Designing a minibinder against arsenate reductase

This site on arsenate reductase offers a binder little hydrophobic surface. Its loops and helices present mostly small polar side chains and long, flexible, charged ones, especially arginine. Water solvates such groups well, so a binder that covers them has to make up for the hydrogen bonds it displaces. All structures and changes in binding described here come from computation, and none has been measured.

The target sequence: MRFFGLKTCDTCRKALKELRAAGHDPQVIDIRADGIGADDRATILAAFGAAALNTRSTTWRALSEAERARDPADLLVDHPTLMKRPVIEAEGTWHQGWTPAVKAVLLG

The starting binder, a helical protein of 81 residues: QELREKRDKALLKEYRDFAKELLKGSKITPEEFYESFDNFVAMAGESEDPEGYINEFIKKITGDNEKLAKRLRKIIYKWKQ

Predicted starting complex, target first:
């Protein structure tokens, strides 16, 4: 199990606590400090499409129009905090967010 | 488009000014607030009850401070546009 998030993300901290309490031991990937690997960026974008990026975020609003038009995979290299979080990979299945649906699958 | 960039810069300034005021007496850290806001705006667009979700977020951030709650609500509604 791999967990993509940030230490400052309250939702990420809650999710990790609940996953560990359920007996999981995820590999934690800090999307800012560790980055998001090229294959993982491609997989996340293929799985979630436009919903992978937080285009309502403060990070997005700070981008120029030229930057907003760039390839999302390249944007995630330069601005990893655009990725909605957490993103969780479990045995080849990918999940976005800490929603009731994601909790039912991973905790249940 | 130049007008969208100007609007976004003005909105970011309002947001930063609000954050400075909030954090003077707040128990949360600057990083925790900034992350909470970005997650909130991502999730608000997907909520089945957007107004309820907004009210809960404002209460969580500002507590009983009605002046700050009013400012945050204005920022949120501008952010939705």
């Amino acid at each position: 199990m791999r967990f993509f998030g940030l230490k400052t993300c309250d939702t990420c901290r809650k999710a990790l606590k609940e996953l560990r309490a359920a007996g999981h031991d995820p590999q934690v990937i800090d999307i800012r400090a560790d980055g998001i690997g090229a294959d993982d960026r491609a997989t996340i974008l293929a799985a979630f499409g436009a919903a992978a990026l937080n285009t309502r975020s403060t990070t997005w609003r700070a981008l120029s129009e030229a930057e907003r038009a760039r390839d999302p995979a390249d944007l995630l290299v330069d601005h990893p905090t655009l990725m909605k979080r957490p993103v969780i990979e479990a045995e080849g299945t990918w999940h976005q967010g800490w929603t009731p649906a994601v909790k039912a699958v991973l905790l249940g | 488009q130049e007008l969208r960039e100007k609007r976004d810069k003005a909105l970011l300034k309002e947001y930063r000014d609000f954050a400075k005021e909030l954090l003077k007496g707040s128990k949360i850290t600057p990083e925790e607030f900034y992350e909470s806001f970005d997650n909130f705006v991502a999730m608000a667009g997907e909520s089945e009850d957007p107004e309820g979700y907004i009210n809960e977020f404002i209460k969580k951030i500002t507590g009983d401070n009605e002046k700050l709650a009013k400012r945050l609500r204005k920022i949120i509604y501008k952010w939705k546009q």

The binder's first helix lies along the target from T58 to R68. Its second runs across the target loops bearing T8, N54 and R85, and its fourth reaches target R56, T58 and R61. Each variant is made from, and compared with, the baseline, meaning the best design so far. Mutations always refer to the binder.

A42H, in the second helix, is expected to hurt. The alanine only grazes target N54, whereas histidine rests against target K84 and hydrogen bonds to the backbone of R85. Meanwhile, binder D38 loses its backbone hydrogen bond to target N54, and binder E35 changes salt-bridge partners. The ring may make its contacts at the cost of displacing its neighbors.

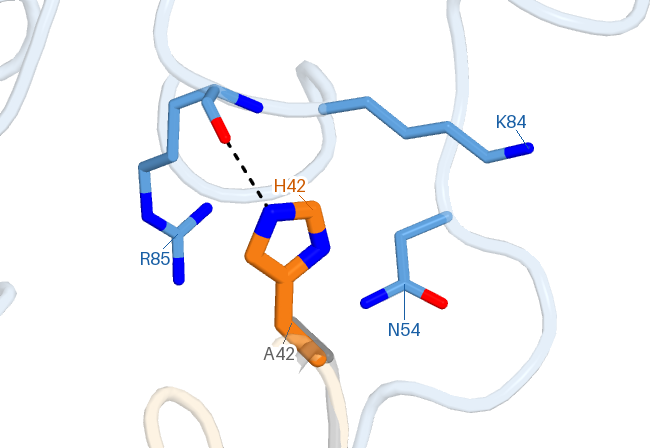
A42H near target N54, K84 and R85, with the old binder laid onto the new pose, the old side chain gray, the new one orange and target residues blue. Only one of the repeated predictions is pictured each time, with dashes for its possible hydrogen bonds; the text follows the consensus of the predictions, so the two can differ.

Y15F and W79F together are predicted to be harmless but bring no gain, so the baseline stays. Both rings still touch target T58, and binder F79 keeps its contacts with target R61, although the tryptophan's hydrogen bond to the backbone of target R56 disappears. The rings seem to matter more than their polar groups.

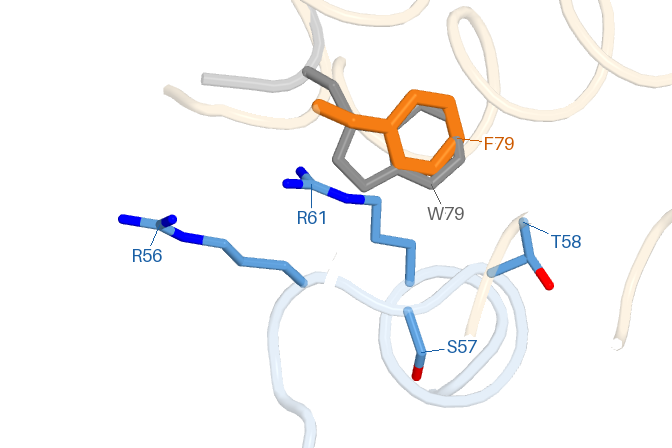
W79F beside target R56, S57, T58 and R61.

F37L gives a far poorer predicted binder. The phenylalanine, on the second helix, lies against target T58, and with leucine the binder cannot be placed reliably. The ring may support both that contact and the binder's own fold.

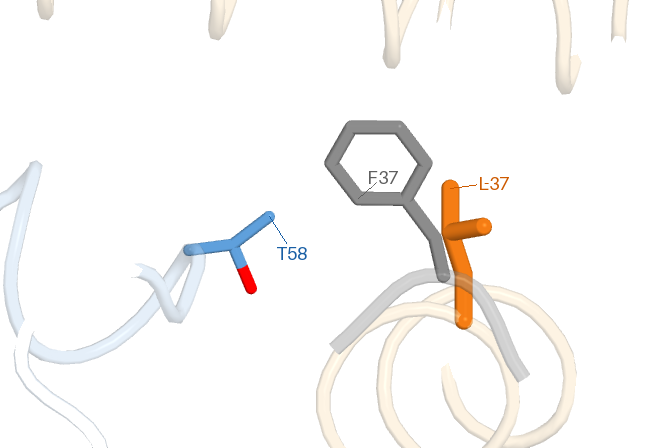
F37L next to target T58.

Combining E31H with E35Y is expected to hurt badly. In the baseline's second helix, E31 only brushes target T8, while E35 touches target T8 and C9 and forms a salt bridge with R85. The variant has no dependable modelled arrangement. Removing two acids near target arginines could be costly, but the mutations cannot be judged separately.

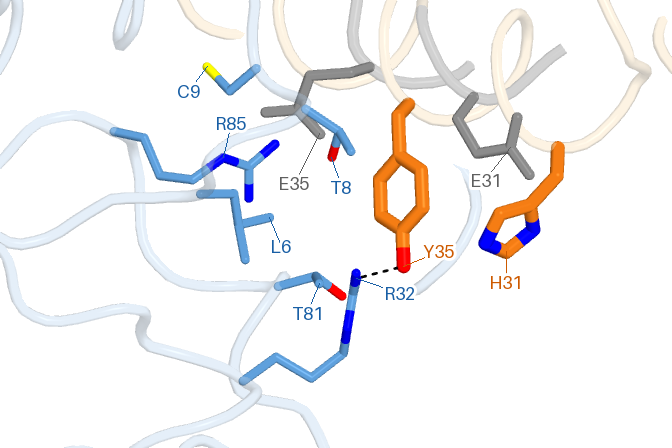
E31H and E35Y among target L6, T8, C9, R32 and R85.

With A42K, the design is predicted to bind much worse. Alanine's light touch on target N54 gives way to a complex too uncertain to interpret. Lysine may be repelled by target K84, though the histidine result suggests that limited room is a shared problem.

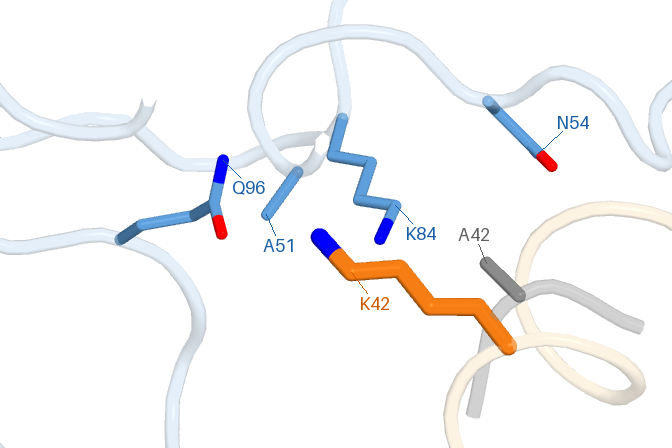
A42K laid onto the earlier design's pose, near target A51, N54, K84 and Q96.

Pairing E35Y with N39Y leaves predicted binding about the same, and neither is kept. Binder Y35 gives up the salt bridge to target R85, but covers L6 as well as T8 and C9 and hydrogen bonds to R32. Binder Y39 replaces a hydrogen bond to target T11 with simple packing. These exchanges may balance out, and an acid at position 35 appears dispensable in this pairing.

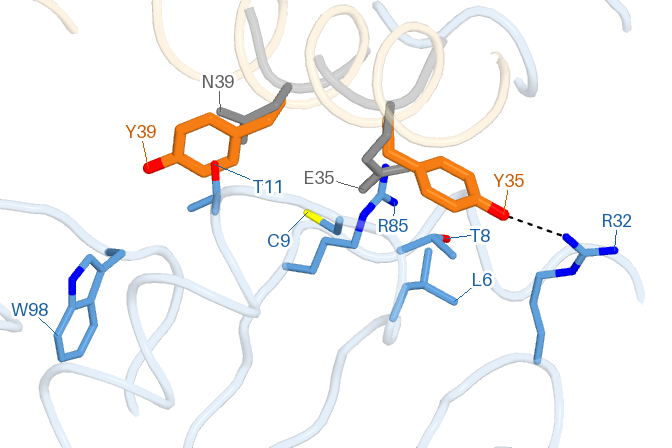
E35Y and N39Y with target L6, T8, C9, T11, R32 and R85.

E35D is expected to help, and it enters the baseline. Aspartate keeps the contacts with target T8 and C9, adds L6 and hydrogen bonds to T8. Its salt bridge goes to target R32 instead of R85, which it now holds through a backbone hydrogen bond. Neighboring binder S36 also engages target D10. Being one methylene shorter probably lets the acid pair with arginine while staying snug against the loop.

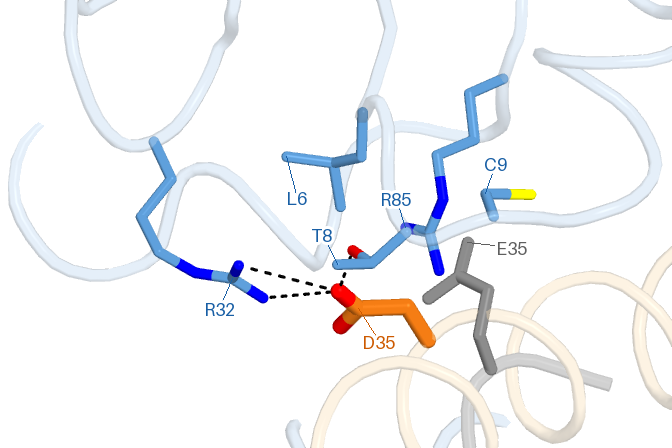
E35D among target L6, T8, C9, R32 and R85.

W79F with K80L, in the fourth helix, makes a far better predicted binder, and both are carried forward. Binder F79 stays against target T58 and R61 but loses the hydrogen bond to the R56 backbone. Binder K80 had no steady partner, whereas L80 makes a backbone hydrogen bond to target R56. Removing a positive charge near arginines may help, or leucine may settle the helix end. The earlier neutral variant containing W79F points toward K80L, but its background differed, so the credit stays with the pair.

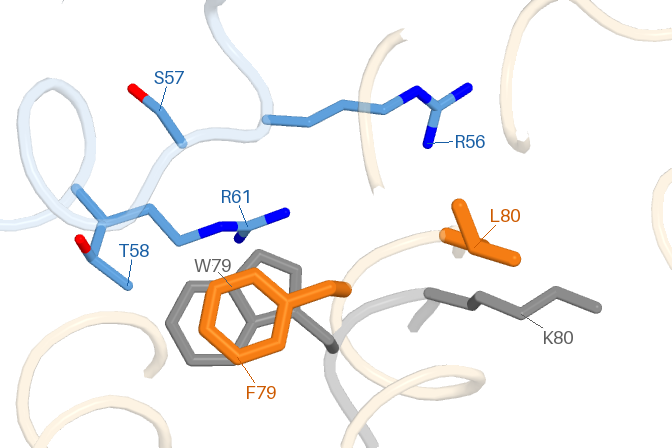
W79F and K80L beside target R56, S57, T58 and R61.

Y34Q is predicted to be helpful and joins the baseline. The tyrosine, on the second helix, had no consistent contact with the target, while glutamine hydrogen bonds to target T58. A flexible amide plausibly reaches this small polar residue more easily than a rigid ring does. Other contacts shift too, with binder E31 moving against target R32 and binder E32 losing a salt bridge to target R13.

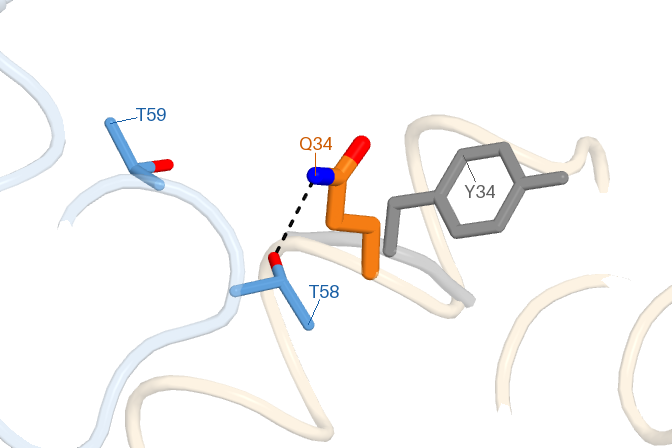
Y34Q near target T58 and T59.

The variant carrying E32T and D35S is expected to be a much weaker binder. Binder T32 retains little of the glutamate's contact with target T8. Binder S35 still touches target T8 and hydrogen bonds to R85, but loses L6, C9 and the salt bridge to R32. Binder E31 also lets go of target R32. Losing these charge pairs is a likely cause, though neither mutation is tested alone.

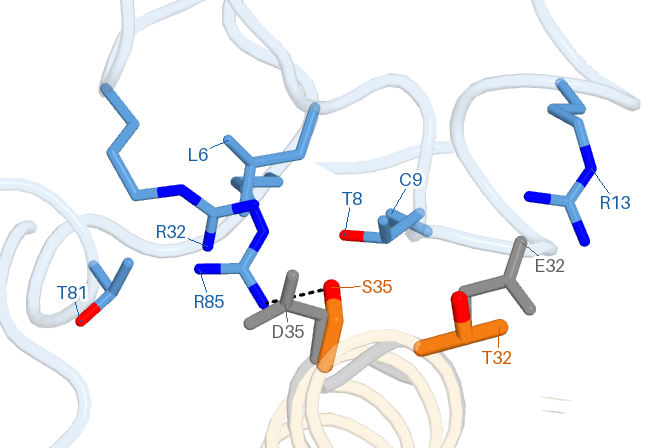
E32T and D35S with target L6, T8, C9, R13, R32 and R85.

R4V, in the first helix, makes little predicted difference and is not retained. Arginine formed a salt bridge with target E65 but also sat near the like charge of target R68, which valine merely skims. An attraction and a repulsion vanish together, perhaps cancelling.

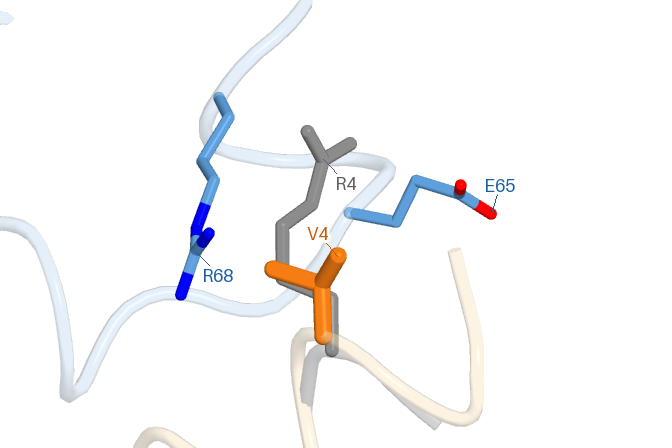
R4V facing target E65 and R68.

G45A is expected to be neutral, leaving the baseline as it is. Glycine, on the second helix, hardly reaches target R56, while alanine rests against it. There seems to be room for a methyl group but little reward for it.

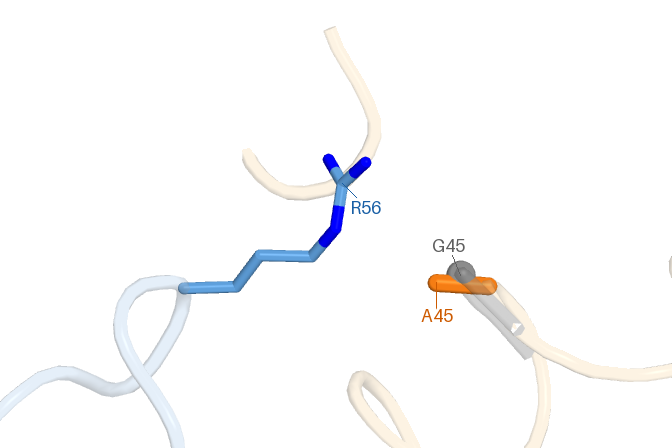
G45A next to target R56.

Predicted binding is essentially unchanged by R7E, which is also set aside. Neither residue at this first-helix position has a lasting target contact in the current pose, which probably explains why reversing the charge matters so little.

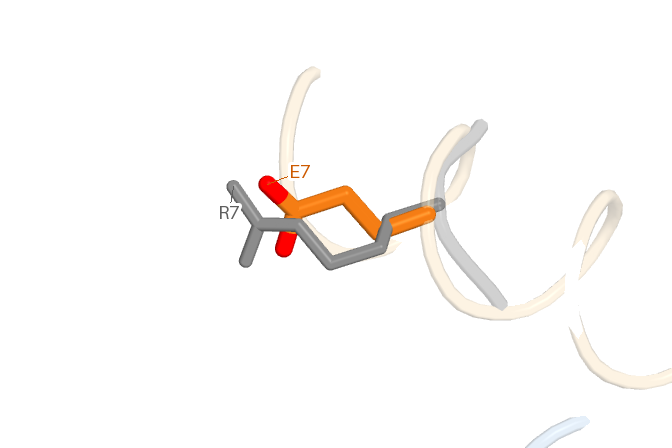
R7E, with no target residue close enough to be drawn.

With D8N, the design is predicted to bind about as well, and the baseline keeps aspartate. The acid's salt bridges to target R61 and R68 give way to a hydrogen bond with R61, against which the amide still lies. Binder E5, on the same first helix, picks up a salt bridge to target R68 and may compensate.

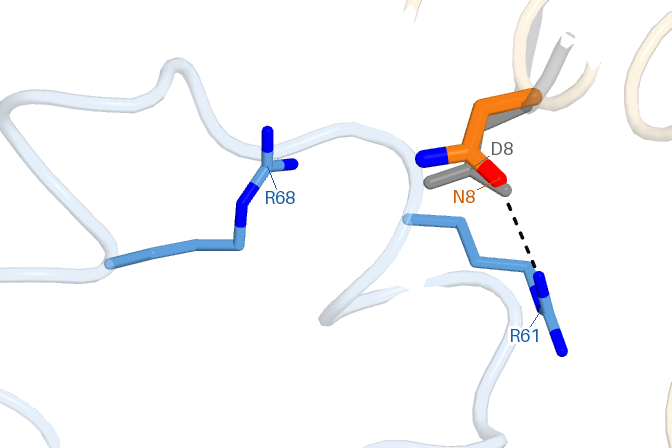
D8N beside target R61 and R68.

Y15N is expected to hurt greatly. Tyrosine leans on target T58, which asparagine scarcely reaches. Along the first helix, binder L11 loses its packing against target R61, as does binder E5 against target E65. Since phenylalanine was tolerated here in a paired variant, the loss of the ring is a likelier cause than the loss of the hydroxyl.

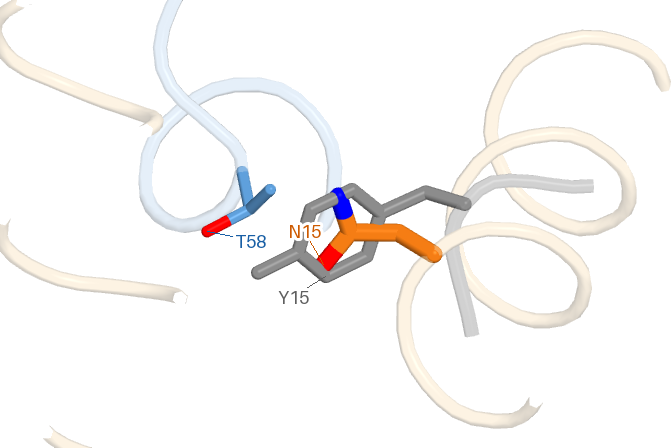
Y15N next to target T58.

D38E together with Q81R yields a poorer predicted binder. On the second helix, E38 keeps the aspartate's contacts with target N54, S57 and T58 and adds hydrogen bonds to T59. The binder's terminal residue only grazes target R56 in either form. Binder S36 loses contacts with target D10 while binder K60 gains one. These changes do not clearly explain the result, and either mutation could be responsible.

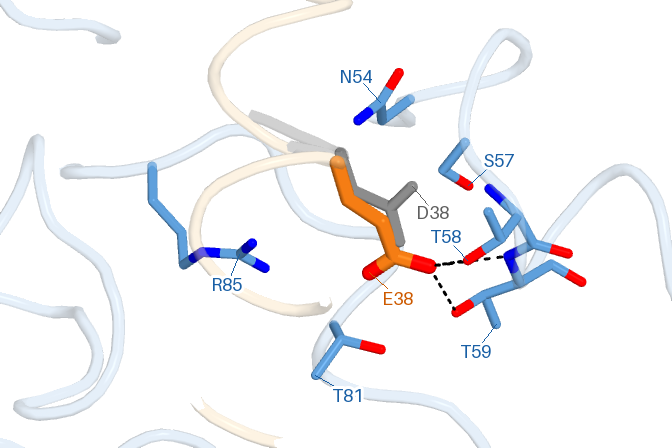
D38E among target N54, S57, T58, T59, T81 and R85.

The best design overall carries Y34Q, E35D, W79F and K80L. It is predicted to bind far better than the start, and its interface is modelled with confidence.

Its sequence: QELREKRDKALLKEYRDFAKELLKGSKITPEEFQDSFDNFVAMAGESEDPEGYINEFIKKITGDNEKLAKRLRKIIYKFLQ

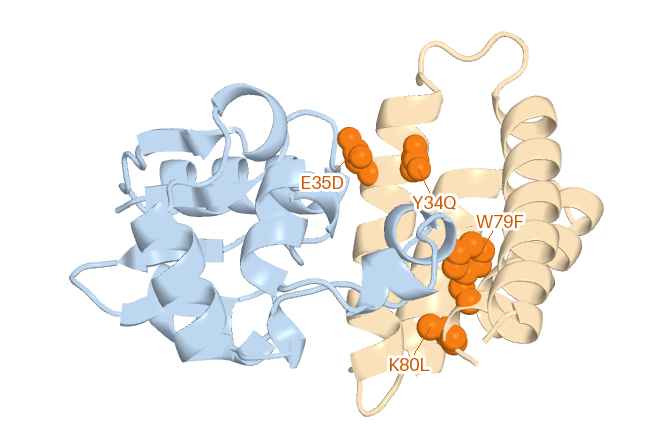
The whole final complex, with the target pale blue, the binder pale orange and the side chains that differ from the start as orange spheres.

The predictions favor a binder that surrounds target T58 and the neighboring R61 with nonpolar side chains while supplying polar partners. Aromatic rings at binder positions 15, 37 and 79 provide the packing, alongside L11 and L12, and binder Q34 and D38 hydrogen bond to the threonine. Toward target T8 and R32, they favor a short acid at binder position 35, with E31 and E32 left in place. Near target R56, they favor binder F79 and L80 as a pair.

They also favor keeping binder position 42 small, while positions 4, 7, 8 and 45 tolerate the substitutions tried. The changes to avoid are histidine or lysine at 42, loss of the ring at 15 or 37, and the pairs E31H with E35Y, E32T with D35S, and D38E with Q81R. On this polar surface, an added hydrogen bond does not guarantee better predicted binding, and the fit of the side chain that carries it appears to matter as much.